User: The target is a bacterial carrier domain-containing protein.

Target sequence: MELTKKLALLEETLDTDEGALNPETVLDDMESWDSLAMLSLIAMLDEEFGKTISGKELKSLKTVADILGYME

Starting nanobody binder, numbered sequentially along its chain: QVQLQESGGGLVQPGGSLRLSCAASGSTLDGLLVGWYRQVPGKERELVATIFGTTITYFADSARGRFTISRGNAKNTVYLQMNNLKPEDTAVYYCWSAHYRRISEATWGQGTQVTVSS

This is the structural model for those sequences.
Amino acid sequence: MELTKKLALLEETLDTDEGALNPETVLDDMESWDSLAMLSLIAMLDEEFGKTISGKELKSLKTVADILGYME
Amino acid sequence: QVQLQESGGGLVQPGGSLRLSCAASGSTLDGLLVGWYRQVPGKERELVATIFGTTITYFADSARGRFTISRGNAKNTVYLQMNNLKPEDTAVYYCWSAHYRRISEATWGQGTQVTVSS
Repeated sequence: MELTKKLALLEETLDTDEGALNPETVLDDMESWDSLAMLSLIAMLDEEFGKTISGKELKSLKTVADILGYME
Repeated sequence: QVQLQESGGGLVQPGGSLRLSCAASGSTLDGLLVGWYRQVPGKERELVATIFGTTITYFADSARGRFTISRGNAKNTVYLQMNNLKPEDTAVYYCWSAHYRRISEATWGQGTQVTVSS
């Protein structure tokens, strides 16, 4: 999946504006980075990419690039 | 279009247990996040627990270790088992569901009252 498509999927999952995310985006700076966003992301990674990630692992991530590493 | 109906609320003494049910109709819960929020009058709704599929679960800190959430593989009903209930658990409990790509377009049930009092 191309980077542009991965970012679009993340924007939908995290409920952000189109074009709001890039790999350097710091997760903790986002108003939308809350418990529901993290749960949505866990569901998306499992459903779309077959990756299992715990809430603890997810909380340890810092940037969008860290999430992109799971989207393969 | 999924529709959600909660049941199982009521009055219980501190230390007691209740099991809430969320029955879905109109469509399947497959592929959806499903869970429970609660609201005390005058406060914002707070997330309590959520399930995706049958195994991916999340619990708020206030619920962790005391509550469990479940769904059978073919079932269109989600359960919240609440144990060791405390007066601060008193609230209206809402079932909700959403697709992870459209989380802002959640469907909500009508709510069921849980009251924990001696």

Every structure here, and every gain, loss or lack of change in binding, is computed rather than measured.

The first variant is F52Y with Y100W. Binder F52 rests against target A43 and E47, while binder Y100 touches target S40, A43, M44 and E47 and hydrogen-bonds to E48. Do these mutations leave affinity intact?

Advisor: No, predicted affinity actually increases, making this the running best. Y52 hydrogen-bonds to target D46. W100 reaches target L9 and T13 and hydrogen-bonds to E47 instead of E48. Either the added hydroxyl or the broader ring could be helping.

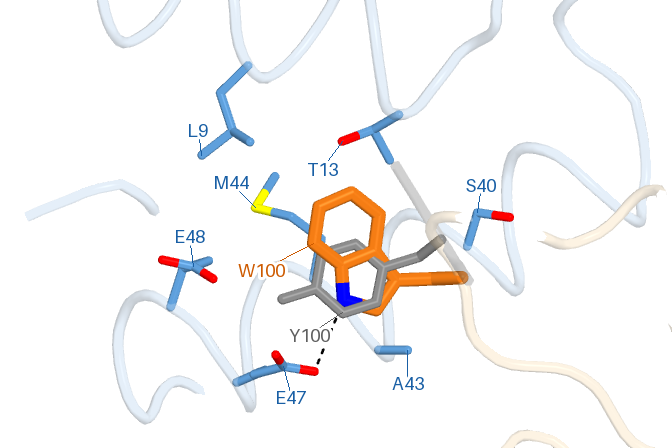
Y100W near target L9, T13, E47 and E48, with the old side chain gray, the new one orange and target residues blue. Here and below, any dashes link polar atoms that lie close in one sampled model; some don't hold up in repeat predictions, and the text doesn't count them.

User: Binder L33 touches target L39 and A43, and binder I56 touches target I42 and T52. Should L33K with I56K be considered a gain-of-binding variant?

Advisor: No, it loses a great deal of predicted binding and is dropped. No reliable bound arrangement emerges, so there are no contacts to interpret. Charged lysines probably suit this largely nonpolar patch poorly.

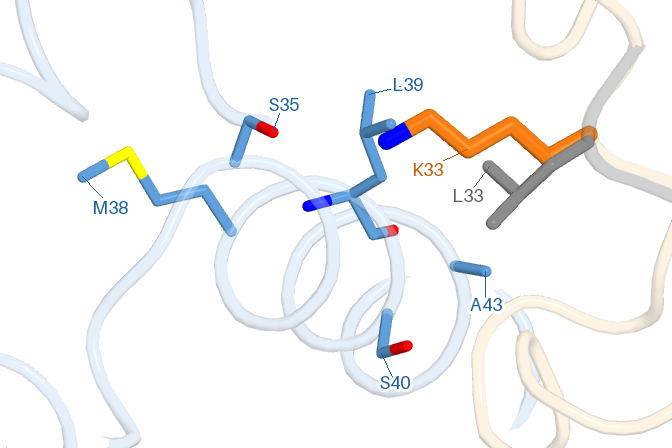
L33K laid onto the earlier design's pose, near target L39, S40 and A43.

User: Binder T50 sits against target L39. What would you expect from T50Y?

Advisor: Expect stronger binding, probably, and the mutation is kept. Y50 touches both target L36 and L39, suggesting that its ring covers these helical leucines better than threonine does.

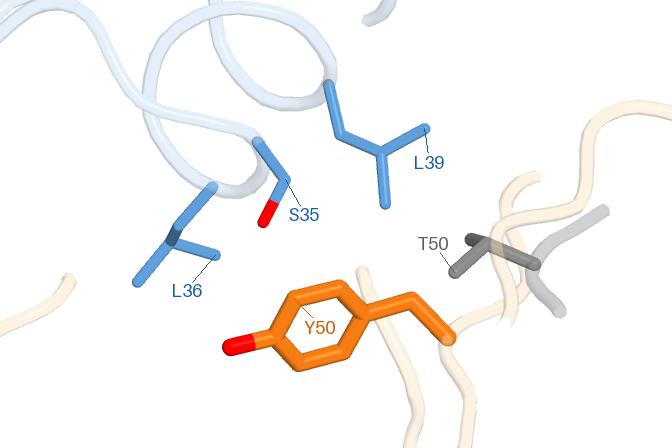
T50Y beside target S35, L36 and L39.

User: Binder A98, in CDR3, has no lasting target contact. Up, down, or flat: binding after A98R?

Advisor: Down, by prediction, so the running best stands. R98 only grazes target L36, and binder I103 loses its contact with that leucine. A bulky charged group may disturb the nonpolar packing there.

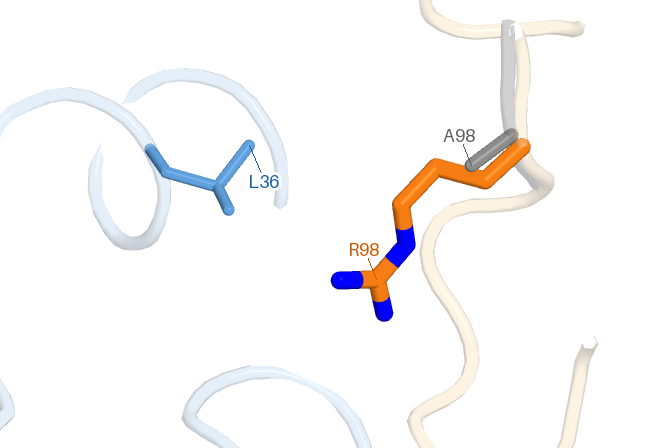
A98R beside target L36.

User: Binder G31 has no regular partner. Binder Y52 touches target L39 and A43 and bonds to D46, and binder I103 touches target L36. Do G31E, Y52R and I103R together leave affinity intact?

Advisor: No, predicted affinity drops sharply, and none is kept. E31 remains unengaged, R52 forms salt bridges with target D46 and E47, and R103 forms one with target D34. However, the binder shifts, losing contacts with target L36 and L39. The new charge pairs apparently cannot make up for that packing.

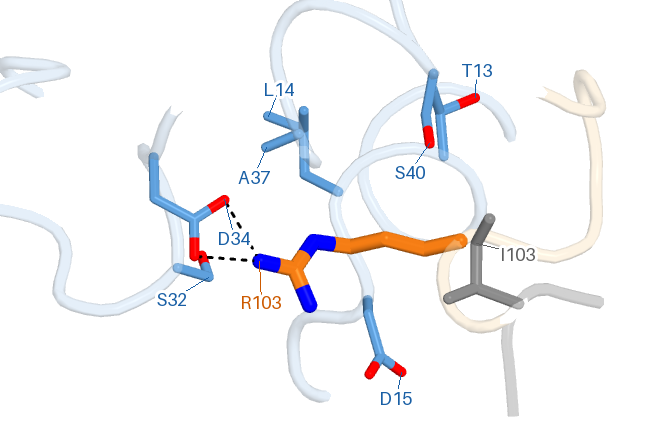
I103R near target L14, D15, D34 and A37.

User: In CDR2, binder I56 meets target I42 and binder Y58 meets target S35. Does I56S with Y58N count as a gain-of-binding variant?

Advisor: No, modelled binding is far weaker, so the pair is discarded. Neither new side chain holds a target contact, and the binder changes position. The larger originals may help seat this loop.

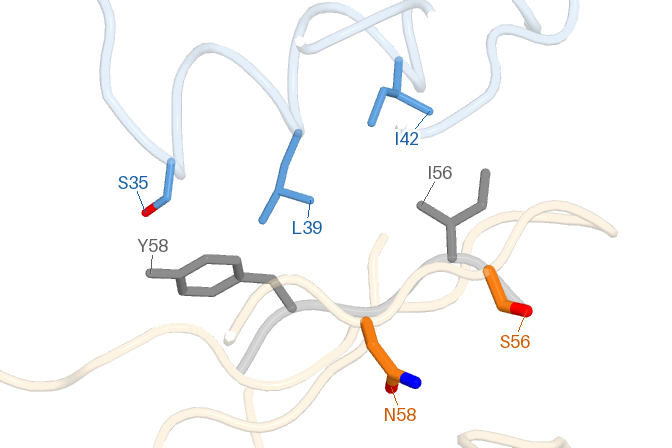
I56S and Y58N near target S35, L39 and I42.

User: Binder Y50 covers target L36 and L39, while binder A98 is unengaged. What would you expect if Y50P and A98R were applied together?

Advisor: Expect stronger binding, probably, and both join the running best. P50 keeps both leucine contacts, and R98 hydrogen-bonds to target S40. Binder T55 and T57 now reach target L39, and T57 bonds to the backbone of target S35. Since A98R alone is unfavorable, proline plausibly makes the difference, perhaps by reshaping CDR2.

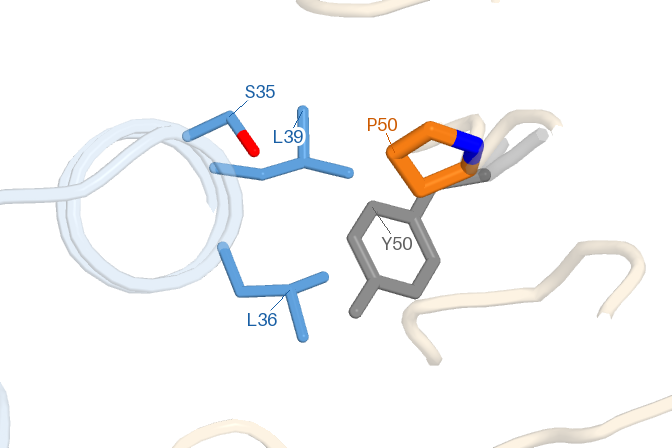
Y50P beside target S35, L36 and L39.

User: In CDR3, binder R101 forms a salt bridge with target E12, binder R102 has no stable partner, and binder I103 touches target D15. Up, down, or flat after R101S, R102S and I103R?

Advisor: Up, in the predictions, and all three carry forward. S101 hydrogen-bonds to target E12, S102 bonds to the E12 backbone and touches target D15, and R103 lies against E12. Smaller side chains may let the loop approach closely enough to pair backbones, though this variant cannot separate the mutations.

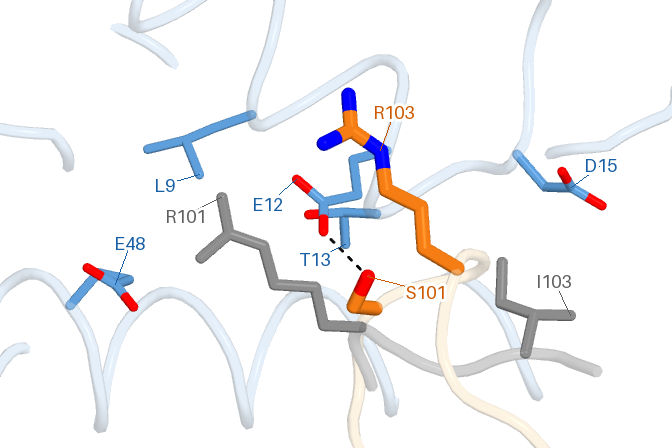
R101S and I103R near target E12, T13 and D15.

User: Binder Y52 lies against target L39, I42 and A43 and bonds to D46. Binder R98 now only brushes target S40. Does Y52F with R98A leave affinity intact?

Advisor: No, computed affinity drops, and the running best is unchanged. F52 keeps the nonpolar contacts but loses target D46, A98 is unengaged, and binder S101 and S102 lose bonds to target E12. The missing hydroxyl is a plausible cause, though R98A may contribute.

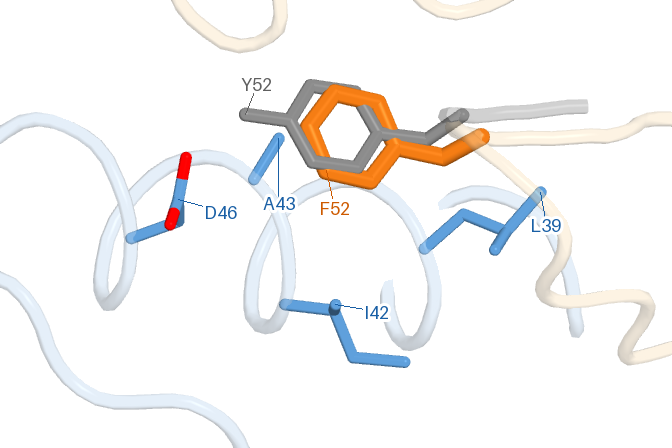
Y52F near target L39, I42, A43 and D46.

User: Binder I51 skims target L39, as binder R98 does target S40. Should I51K with R98H be considered a gain-of-binding variant?

Advisor: No, the predicted effect is neutral, and neither is adopted. K51 still skims target L39, and H98 makes no lasting contact. Both side chains seem peripheral.

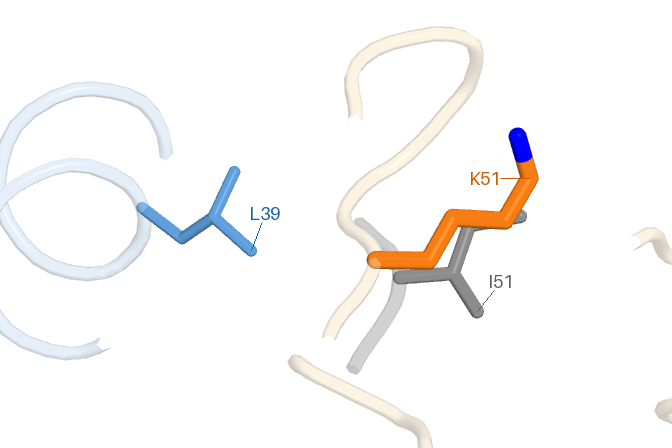
I51K beside target L39.

User: Binder L33 contacts target L39 and S40, and binder Y52 spans target L39, I42, A43 and D46. What would you expect from L33N with Y52V?

Advisor: Expect much weaker binding, likely, so the running best stays. The binder cannot be placed on the target with confidence. Making one nonpolar side chain polar while removing the other's ring and hydroxyl probably undermines the central patch.

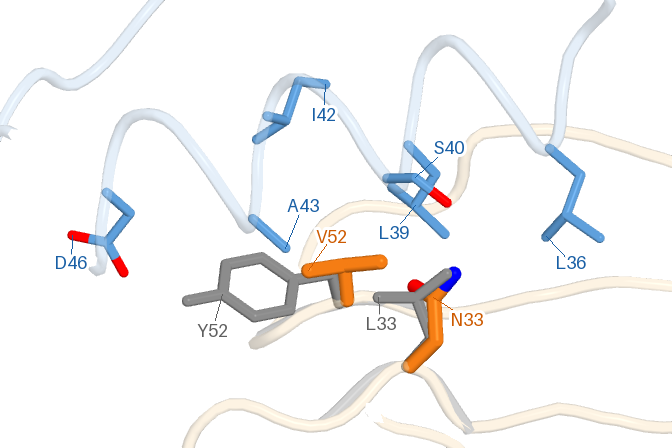
Y52V and L33N laid onto the earlier design's pose, near target L39, S40, I42, A43 and D46.

User: Binder Y58 rests on target S35, and binder R98 lightly touches target S40. Up, down, or flat after Y58L with R98I?

Advisor: Far down, as modelled, and neither is kept. L58 hardly reaches target S35, and I98 has no steady partner. Binder P50 loses target L36, and binder S101 loses its bond to target E12. Since position 98 tolerates histidine, the lost ring at 58 is the likelier cause, though it is not isolated.

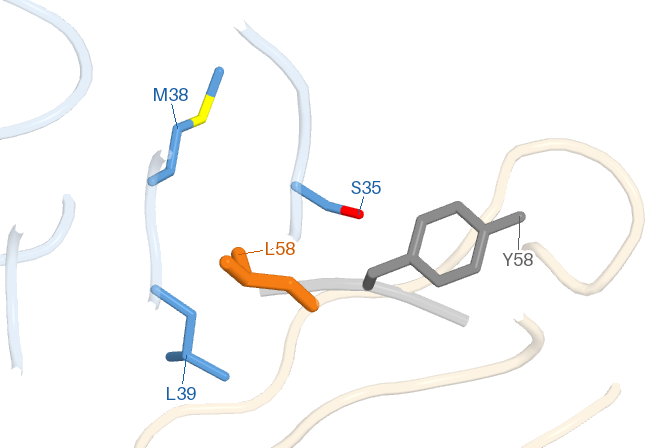
Y58L near target S35, M38 and L39.

User: With binder L33 against target L39 and S40, and binder Y58 against target S35, do L33D and Y58I leave affinity intact?

Advisor: No, predicted affinity falls steeply, and the pair is set aside. D33 still touches target L39 and hydrogen-bonds to S40, while I58 retains target S35, so the contacts explain little. Burying a charge beside a leucine may be costly.

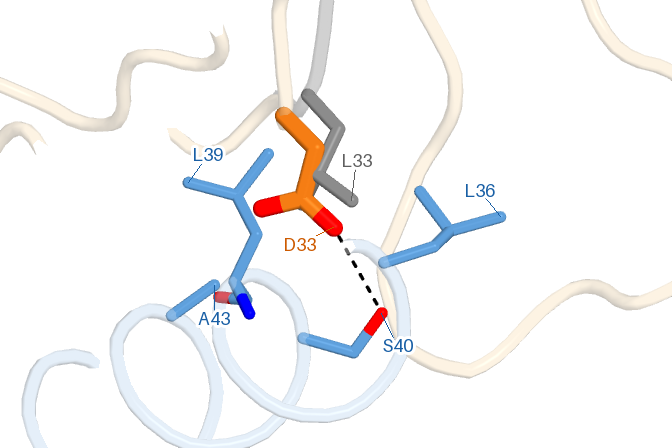
L33D near target L36, L39, S40 and A43.

User: Binder Y52 bonds to target D46 amid nonpolar contacts. Binder T57 touches target L39 and bonds to the S35 backbone, and binder R103 touches target E12. Is Y52D with T57S and R103Y a gain-of-binding variant?

Advisor: No, it loses much of its computed binding and is not carried forward. D52 only grazes target I42 and A43, while S57 and Y103 hold no contacts. Aspartate lacks the ring's reach and may be repelled by target D46, and serine lacks a methyl group that could meet target L39.

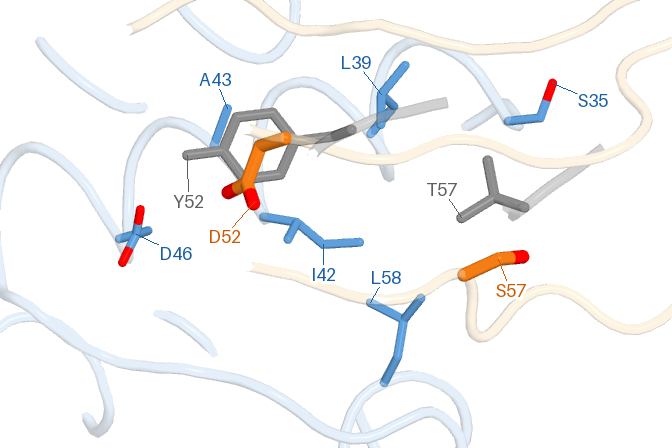
Y52D and T57S near target S35, L39, I42, A43 and D46.

User: Binder W96 lies against target L36, and binder Y52 reaches from target L39 to D46. What would you expect from Y52F with W96G?

Advisor: Expect far weaker binding, likely, leaving the running best in place. F52 keeps only target I42 and A43, and G96 makes no stable contact. The loss exceeds that of the other Y52F variant, suggesting that the tryptophan matters too.

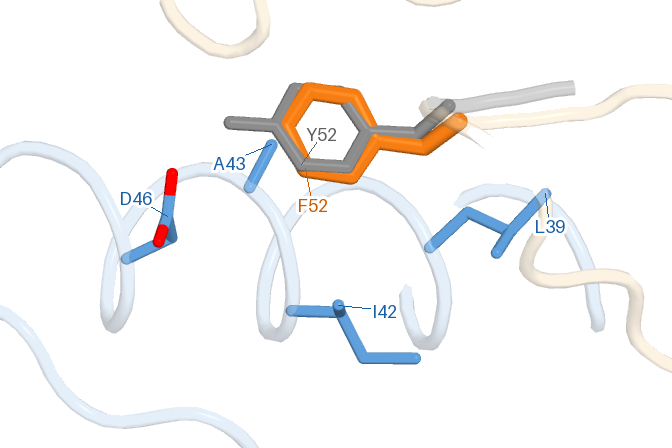
Y52F beside target L39, I42, A43 and D46.

User: Binder S101 hydrogen-bonds to target E12. Up, down, or flat: binding after S101H?

Advisor: Sharply down, by prediction, so serine stays. H101 touches target E12 without the hydrogen bond, and binder R103 loses its contact there. A small hydroxyl probably fits this spot better than a ring.

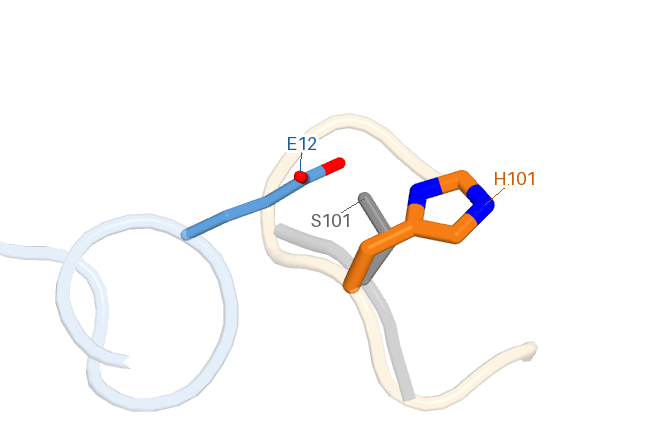
S101H beside target E12.

User: Binder R103 lies against target E12. Does R103I leave affinity intact?

Advisor: Yes, predicted affinity is about the same, and the running best keeps R103. I103 only brushes target E12, so that contact seems dispensable. This reversal points to the two serines as the source of the gain they share with I103R.

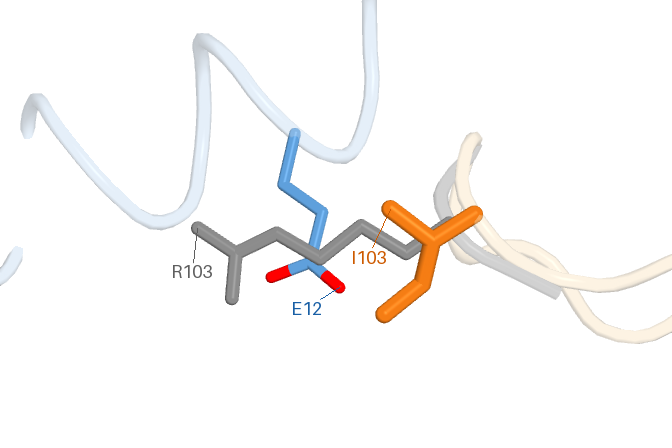
R103I beside target E12.

User: Which design is best overall?

Advisor: The one carrying T50P, F52Y, A98R, Y100W, R101S, R102S and I103R. It is predicted to bind far better than the start, with a confidently modelled interface.

Final sequence: QVQLQESGGGLVQPGGSLRLSCAASGSTLDGLLVGWYRQVPGKERELVAPIYGTTITYFADSARGRFTISRGNAKNTVYLQMNNLKPEDTAVYYCWSRHWSSRSEATWGQGTQVTVSS

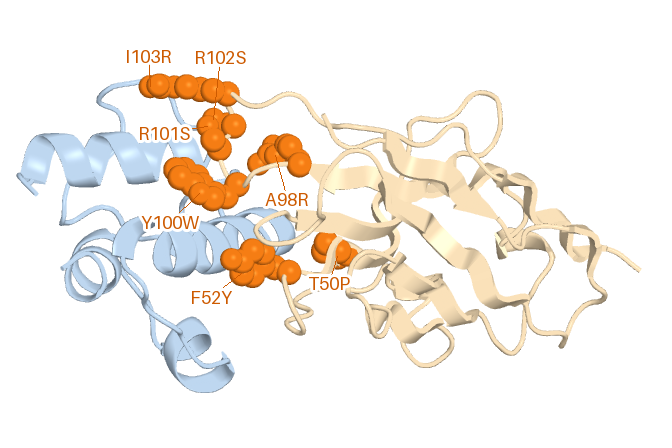
The whole final complex, with the target pale blue, the binder pale orange and side chains that differ from the start as orange spheres.

User: What does this target want from a binder?

Advisor: The predictions favor nonpolar cover over target L36, L39, I42 and A43, supplied by binder L33, P50, Y52 and W96, with T55, T57 and an aromatic Y58 alongside. Around that patch they favor well-placed hydrogen bonds: the hydroxyl of binder Y52 to target D46, binder T57 to the target S35 backbone, a broad tryptophan at binder 100 to target E47, and small serines at binder 101 and 102 to target E12. Binder positions 51, 98 and 103 appear more tolerant, depending on their neighbors.

The predictions argue against polar or charged residues at binder 33, removing the rings at 52, 58 or 96, and a bulky histidine at 101, although most of that evidence comes from combined mutations. Acidic as this target is, they do not favor adding salt bridges at the expense of packing against its leucines.